The target is a chromo domain-containing protein from Corchorus olitorius: MSRSKATRTAISMKLPSQRRVEEILADRTSIVRRKPTHEYLVKWQGLGSEEVSWERALDLQAFQQKIEEFIATKSTRSSTV

The starting binder is a nanobody, numbered sequentially along its chain: QVQLQESGGGLVQAGGSLRLSCAGSGRTSSIDFMAWFRQAPGKEREFVSSITVDDGSTVYRDSVKGRFTIARDNAANAVYLQMNSLKPEDTAVYYCAASLRFERGFYWGQGTQVTVSS

In silico complex, binder last:
């Protein structure tokens, strides 16, 4: 395997289902064209913050504790007006 | 598709204040989320604060809560980070980031240096 192939394979194989969530940073909801879809901004374990991504709540079932931690801190981080 | 440019960094004494700005260009009407991250020497880049465009809701990293304020200027497609009570540990390159509706990923600025001396 070449160095470049291994690098691309490692990046490609870091699928959400195989990589652990380090932290949930934010959330958003998309409602256009489809049913409401809740998404969380995920910081991935072992990846830099440049690799943060929006993931559907349905795809994060295994990480409910991380979601609950975010929700608990959201009331202290939360929005103004 | 979107370009982001930070400004406002500099050298400041501990206890001082700075205001960072991030201006967007390109497909800015599709932006639904803007954030600040920072990277200190020898550390990985970390989340600082964010604002959701549609409802104005904000999130702050615990270590900056009460000292930093994120705000958005709707007319200018710009986001600001007001940094008060600065500490040496706030020394970092600060990056602006934005995401577009329906996209998973982020667009990043080039960063602006903030240095807080004791």

The site centres on target strand residues L25 to R28, L41 and V52 to E55, with the S49–E50 loop and a helix bearing F70, K74 and R77 nearby. The nanobody meets it with both CDR loops and framework. All structures and binding effects here are computed predictions, with no experimental measurement behind them. Each candidate carries binder mutations made on the reference, the best design so far.

What does S99Y do in CDR3, where the serine hydrogen-bonds to target R28 and W54? The candidate is predicted to bind much more weakly, and no reliable pose emerges. The tyrosine ring is probably too large for a space that suits a small polar residue.

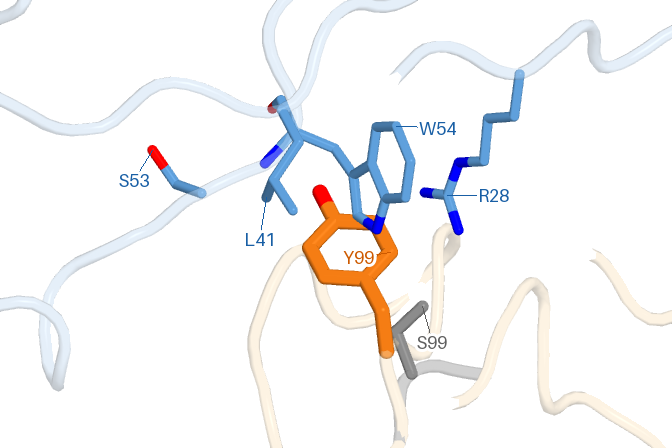
S99Y is laid onto the reference pose near target R28 and W54, with the old side chain gray, the new one orange and target residues blue. Here and below, any dashes link polar atoms that lie close in one sampled model; the text follows the consensus of the predictions, so the two can differ.

Binder E103 hydrogen-bonds through its backbone to target R28, while binder F106 rests on target L41, V52 and W54. How does the CDR3 pair E103D and F106Y fare? The modelled interaction gets far weaker, with no dependable placement. A shorter acid or a hydroxyl in a hydrophobic patch could be responsible.

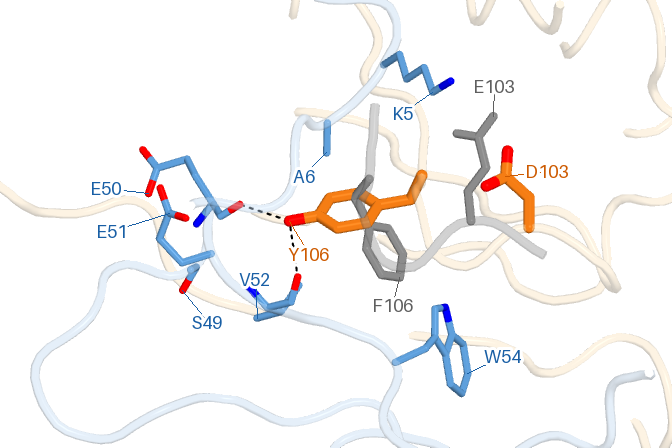
E103D and F106Y are shown with target E50, V52 and W54.

What follows from T52V in CDR2, where the threonine only grazes target D27? It is expected to enhance affinity, and T52V joins the reference. Valine grazes the same residue, so the contacts do not explain the gain. Exchanging a hydroxyl for a methyl may improve local packing.

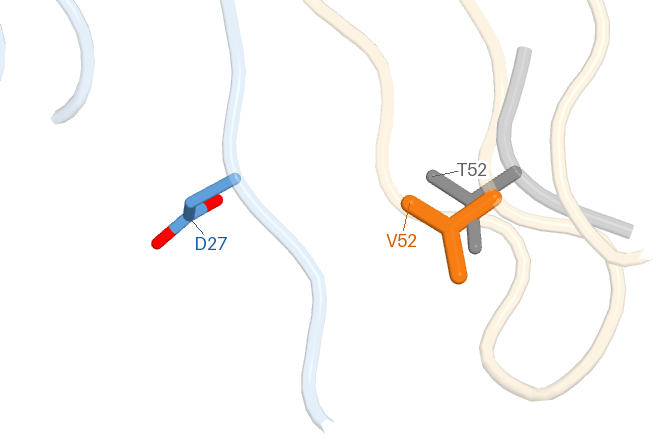
T52V appears beside target D27.

In CDR3, F102 leans on target V32. How does F102G compare? Predicted affinity is about the same, and the reference stays. Glycine gives up that packing and just brushes target R28, suggesting that the ring contributes little.

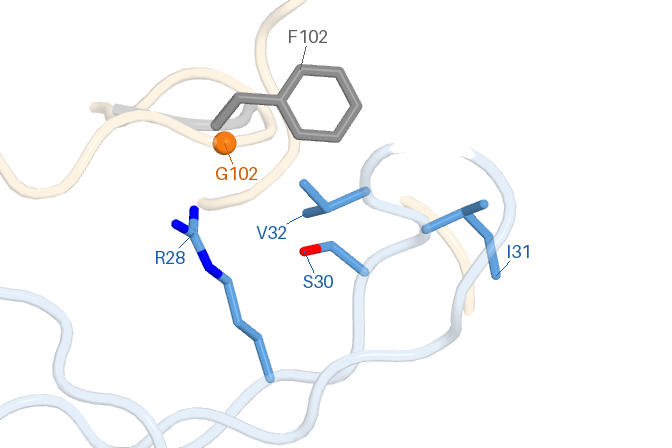
F102G is shown with target R28, S30, I31 and V32.

CDR1 residue F33 lies against target A26, L41 and W54, and CDR3 residue R104 hydrogen-bonds to the target's W54 backbone and forms a salt bridge with its E55. What happens with F33L and R104T? Together they are predicted to weaken binding greatly, leaving no trustworthy pose. Lost aromatic packing, lost charge or both may be the cause.

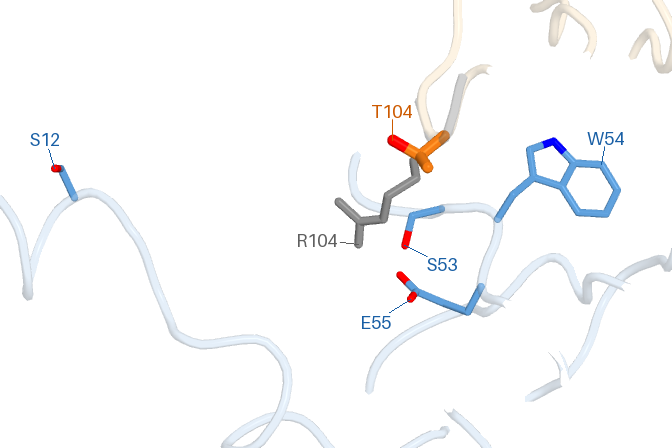
R104T is shown near target S53, W54 and E55.

What about T58Y, at a CDR2 threonine in faint contact with target S78? The modelled interaction is essentially unchanged, and the mutation is not kept. Tyrosine only skims target R77, so its extra bulk seems to find little to hold.

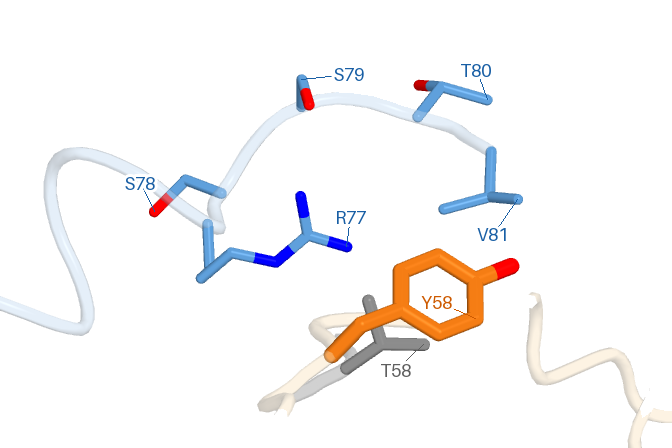
T58Y appears with target R77 through V81.

In CDR1, D32 sits against target R28 and forms a salt bridge with it. How does D32E do? It is expected to reduce affinity sharply. The salt bridge survives, but the packing goes, as does the backbone hydrogen bond from binder L100 to target R28. The longer acid probably displaces an arginine that several binder residues share.

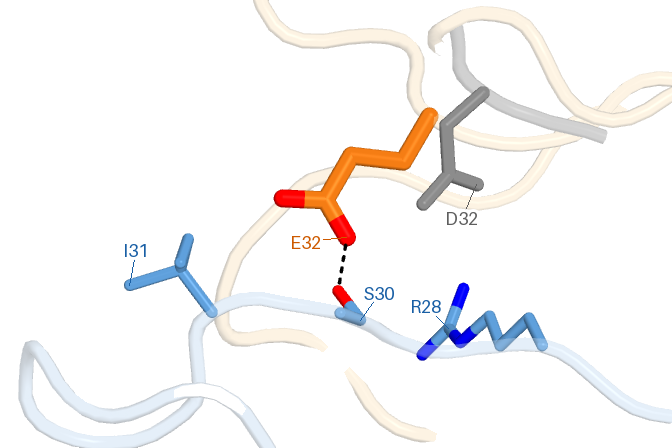
D32E is shown with target R28, S30 and I31.

What comes of F33P with V59L, when binder F33 covers target A26, L41 and W54 and CDR2 residue V59 meets target F70? This candidate is predicted to bind far more weakly and cannot be placed reliably. Proline removes the aromatic ring and may distort CDR1, although the leucine's share is unknown.

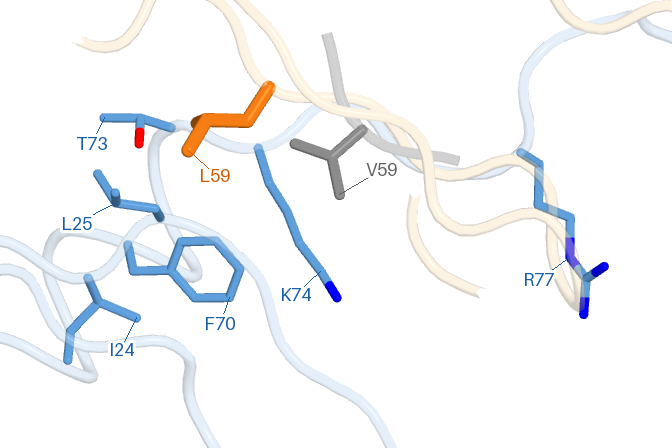
V59L appears near target L25, F70 and R77.

The backbone of CDR3 residue L100 bonds to target R28, and binder F106 contacts target L41, V52 and W54. What do L100I and F106T change? Expected affinity hardly moves, so neither is retained. Isoleucine keeps the backbone bond, while threonine makes only light contacts. The pose shifts: binder S99 settles against target W54 but loses its bond to target R28, and binder R104 loses a bond to the target W54 backbone. The ring at 106 appears dispensable in this setting.

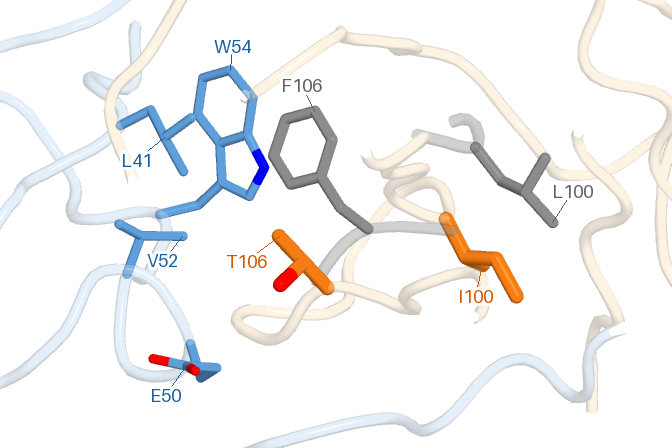
L100I and F106T are shown with target L41, V52 and W54.

How does F102H affect binding, given the phenylalanine's packing against target V32? Predicted binding stays level, and the reference stands. Histidine lightly touches target R28 and S30 to V32, and binder R104 loses a hydrogen bond to the target W54 backbone. As with glycine, the position seems tolerant.

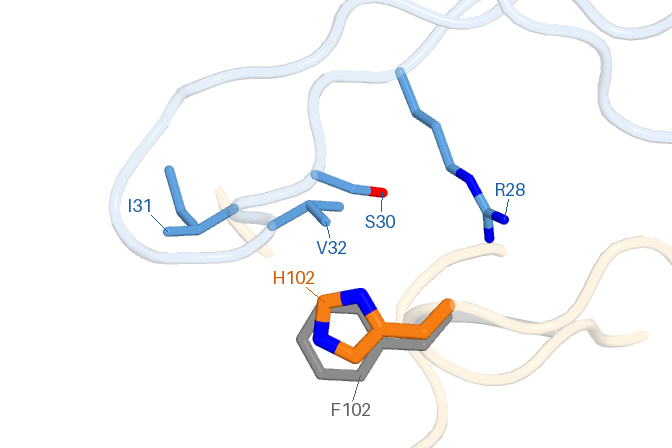
F102H appears with target R28, S30, I31 and V32.

What happens when V59E puts a charge where valine meets target F70? The modelled interaction is about as strong as before, and valine stays. Glutamate lies against target A26 and F70 and forms a salt bridge with target R77. It also approaches target D27, whose repulsion may cancel the benefit.

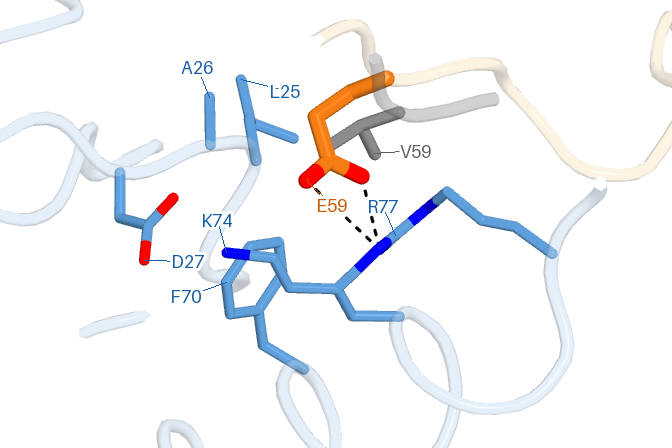
V59E is shown among target A26, D27, F70 and R77.

Binder F33 rests on target A26, L41 and W54, whereas G56 in CDR2 has no lasting target contact. How do F33L and G56E fare? They are expected to reduce affinity greatly, and no credible pose results. Every candidate lacking F33 shares this outcome, which points to the ring, though none changes it alone.

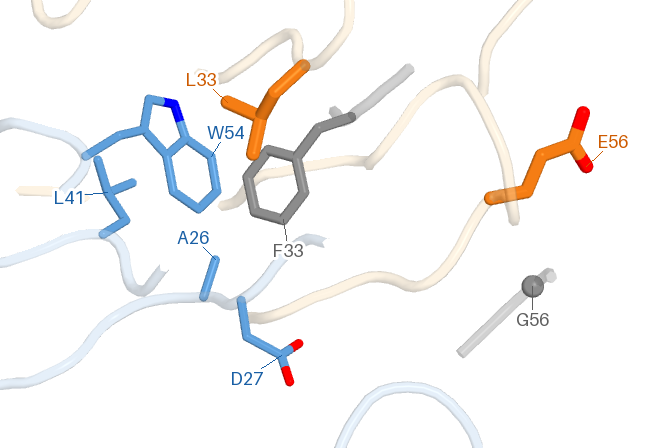
F33L and G56E appear with target A26, D27, L41 and W54.

What does S57R do at a CDR2 serine with no regular target partner? It is predicted to leave binding much as it was and is not carried forward. Arginine forms a salt bridge with target D27 but comes near target K74, so attraction and repulsion may balance.

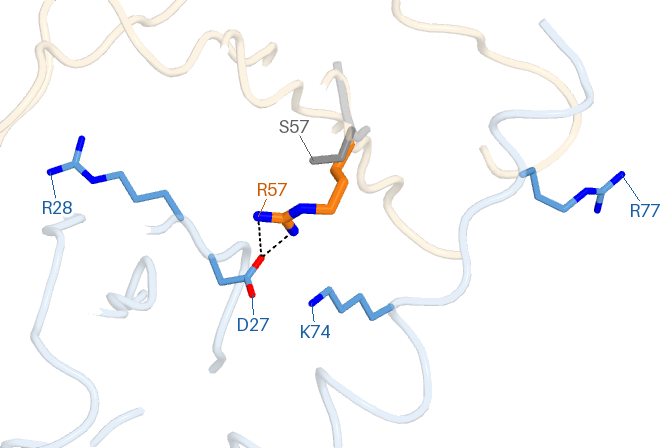
S57R is shown with target D27, R28, K74 and R77.

Binder R104 engages the target's W54 backbone and E55, and binder F106 covers target L41, V52 and W54. What is the effect of R104K with F106L? The candidate is predicted to bind more tightly and becomes the reference, with T52V retained. Lysine keeps the backbone pairing and salt bridge, though not arginine's additional hydrogen bond. Leucine packs only against target V52, while binder S99 gains packing on target W54 and loses its bond to target R28. Smaller side chains may let CDR3 seat better, but neither mutation can be credited alone.

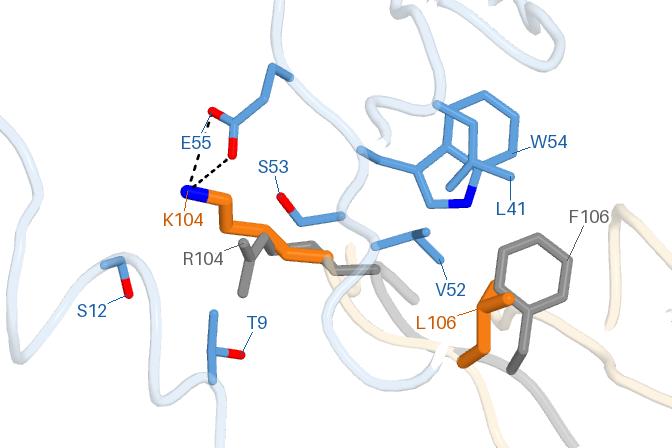
R104K and F106L appear with target L41, V52, W54 and E55.

Binder S30 in CDR1 makes no persistent target contact. What does S30R bring? Expected affinity is similar, and serine stays. Arginine finds no steady partner either, probably because it lies outside the interface, and binder F102 loses its packing against target I31.

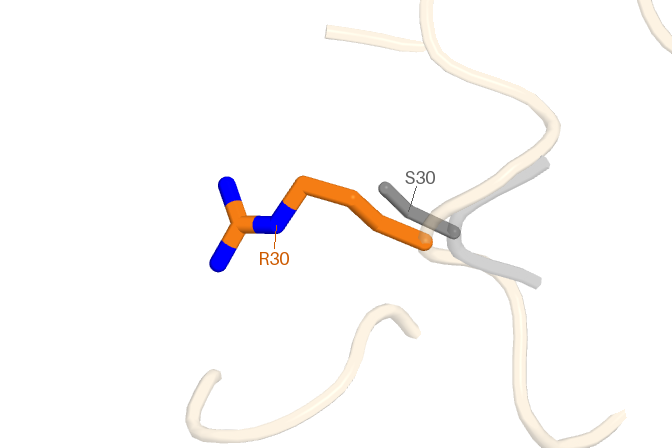
S30R is shown with no target residue close enough to draw.

Binder S57 now grazes target K74, and binder K104 pairs with the target's W54 backbone and E55. How do S57Q and K104S compare? The modelled interaction holds steady, and neither is adopted. Glutamine still grazes target K74, and binder V59 gains contact with target R77. Serine loses the salt bridge but keeps the backbone bond, suggesting that the charge at 104 is not essential.

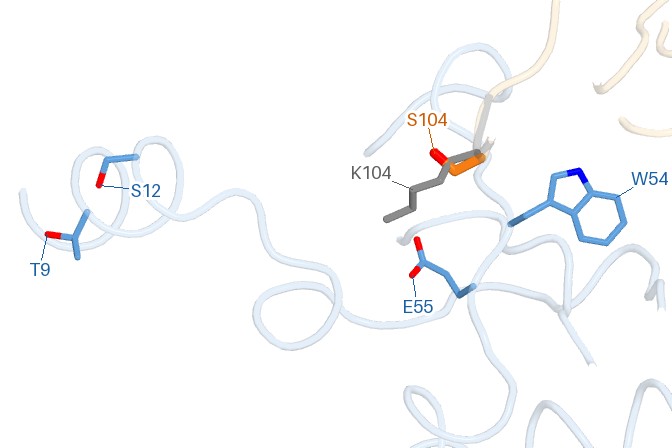
K104S appears near target W54 and E55.

What if D32Y replaces the aspartate that packs and pairs with target R28? This is predicted to weaken binding severely. Tyrosine still lies against the arginine and hydrogen-bonds to the target T29 backbone, but the salt bridge and binder L100's bond to target R28 disappear. Taken with D32E, this suggests that both charge and length matter.

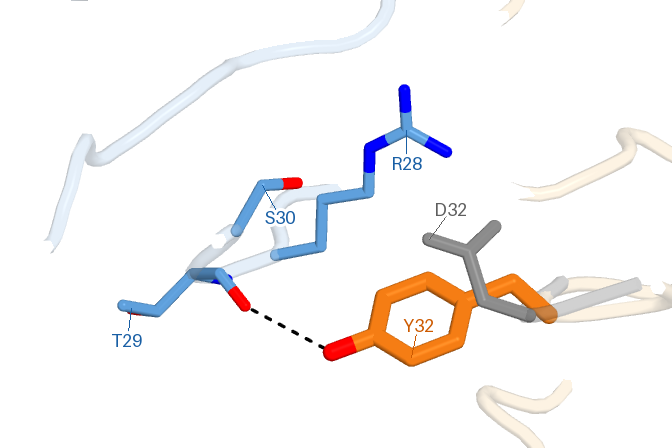
D32Y is shown with target R28, T29 and S30.

With binder S57 brushing target K74 and binder V59 resting on target F70, what do S57N and V59P do? The modelled interaction gets weaker. Asparagine packs against target K74, but proline leaves target F70 and only skims target L25. Binder D55 nears the like-charged target D27, and binder S99 trades its packing on target W54 for a bond to target R28. Since other replacements at 57 are tolerated, proline is the likelier cause.

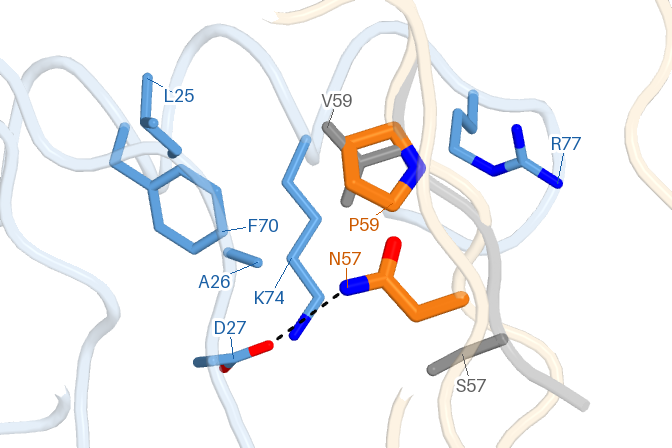
S57N and V59P appear with target L25, D27, F70 and K74.

CDR2 residue D54 has no stable target contact, and binder S57 lightly meets target K74. What results from D54G and S57D? Predicted affinity is about equal, so the reference remains. The new aspartate forms a salt bridge with target K74 but sits near target D27, apparently mirroring the trade-off of S57R.

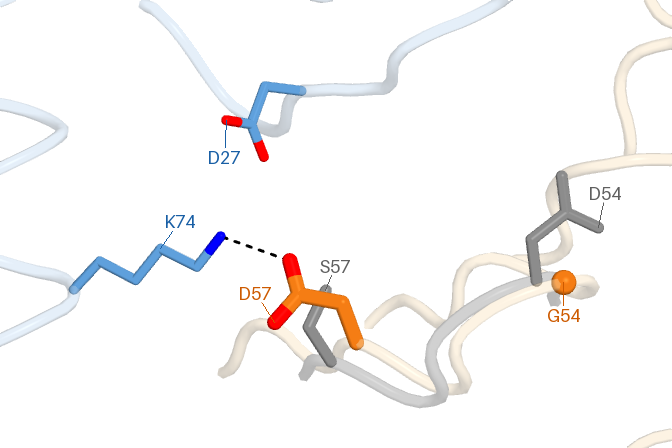
D54G and S57D are shown with target D27 and K74.

The best design carries T52V, R104K and F106L and is predicted to bind much more tightly than the starting nanobody: QVQLQESGGGLVQAGGSLRLSCAGSGRTSSIDFMAWFRQAPGKEREFVSSIVVDDGSTVYRDSVKGRFTIARDNAANAVYLQMNSLKPEDTAVYYCAASLRFEKGLYWGQGTQVTVSS

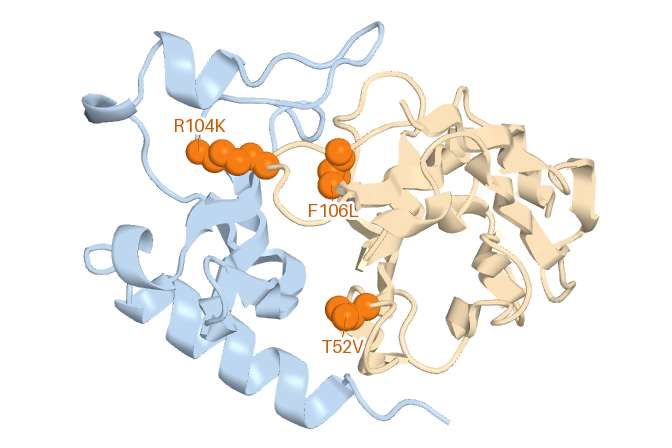
The final complex shows the target in pale blue and the binder in pale orange, with the side chains of T52V, R104K and F106L as orange spheres.

The predictions favor a binder built around target R28 and W54. Target R28 takes a short acid at binder position 32 and backbone hydrogen bonds from positions 100 and 103. Target W54 takes a small serine at 99, backbone pairing from 104 and probably an aromatic ring at 33. Valine is favored at binder position 52, as is lysine at 104 together with leucine at 106. Framework residues F37, F47, R45 and W108 cover target L25, S49 and E50, and binder E44 pairs with target K43, though these contacts are untested by mutation.

The predictions argue against lengthening binder D32, putting bulk at 99, combining E103D with F106Y and, less certainly, replacing F33 or placing proline at 59. Binder positions 30, 57, 58 and 102 accept the changes tried with little to gain. Added charges at 57 or 59 bring no predicted benefit, probably because the target's acidic D27 lies close to its basic K74 and R77.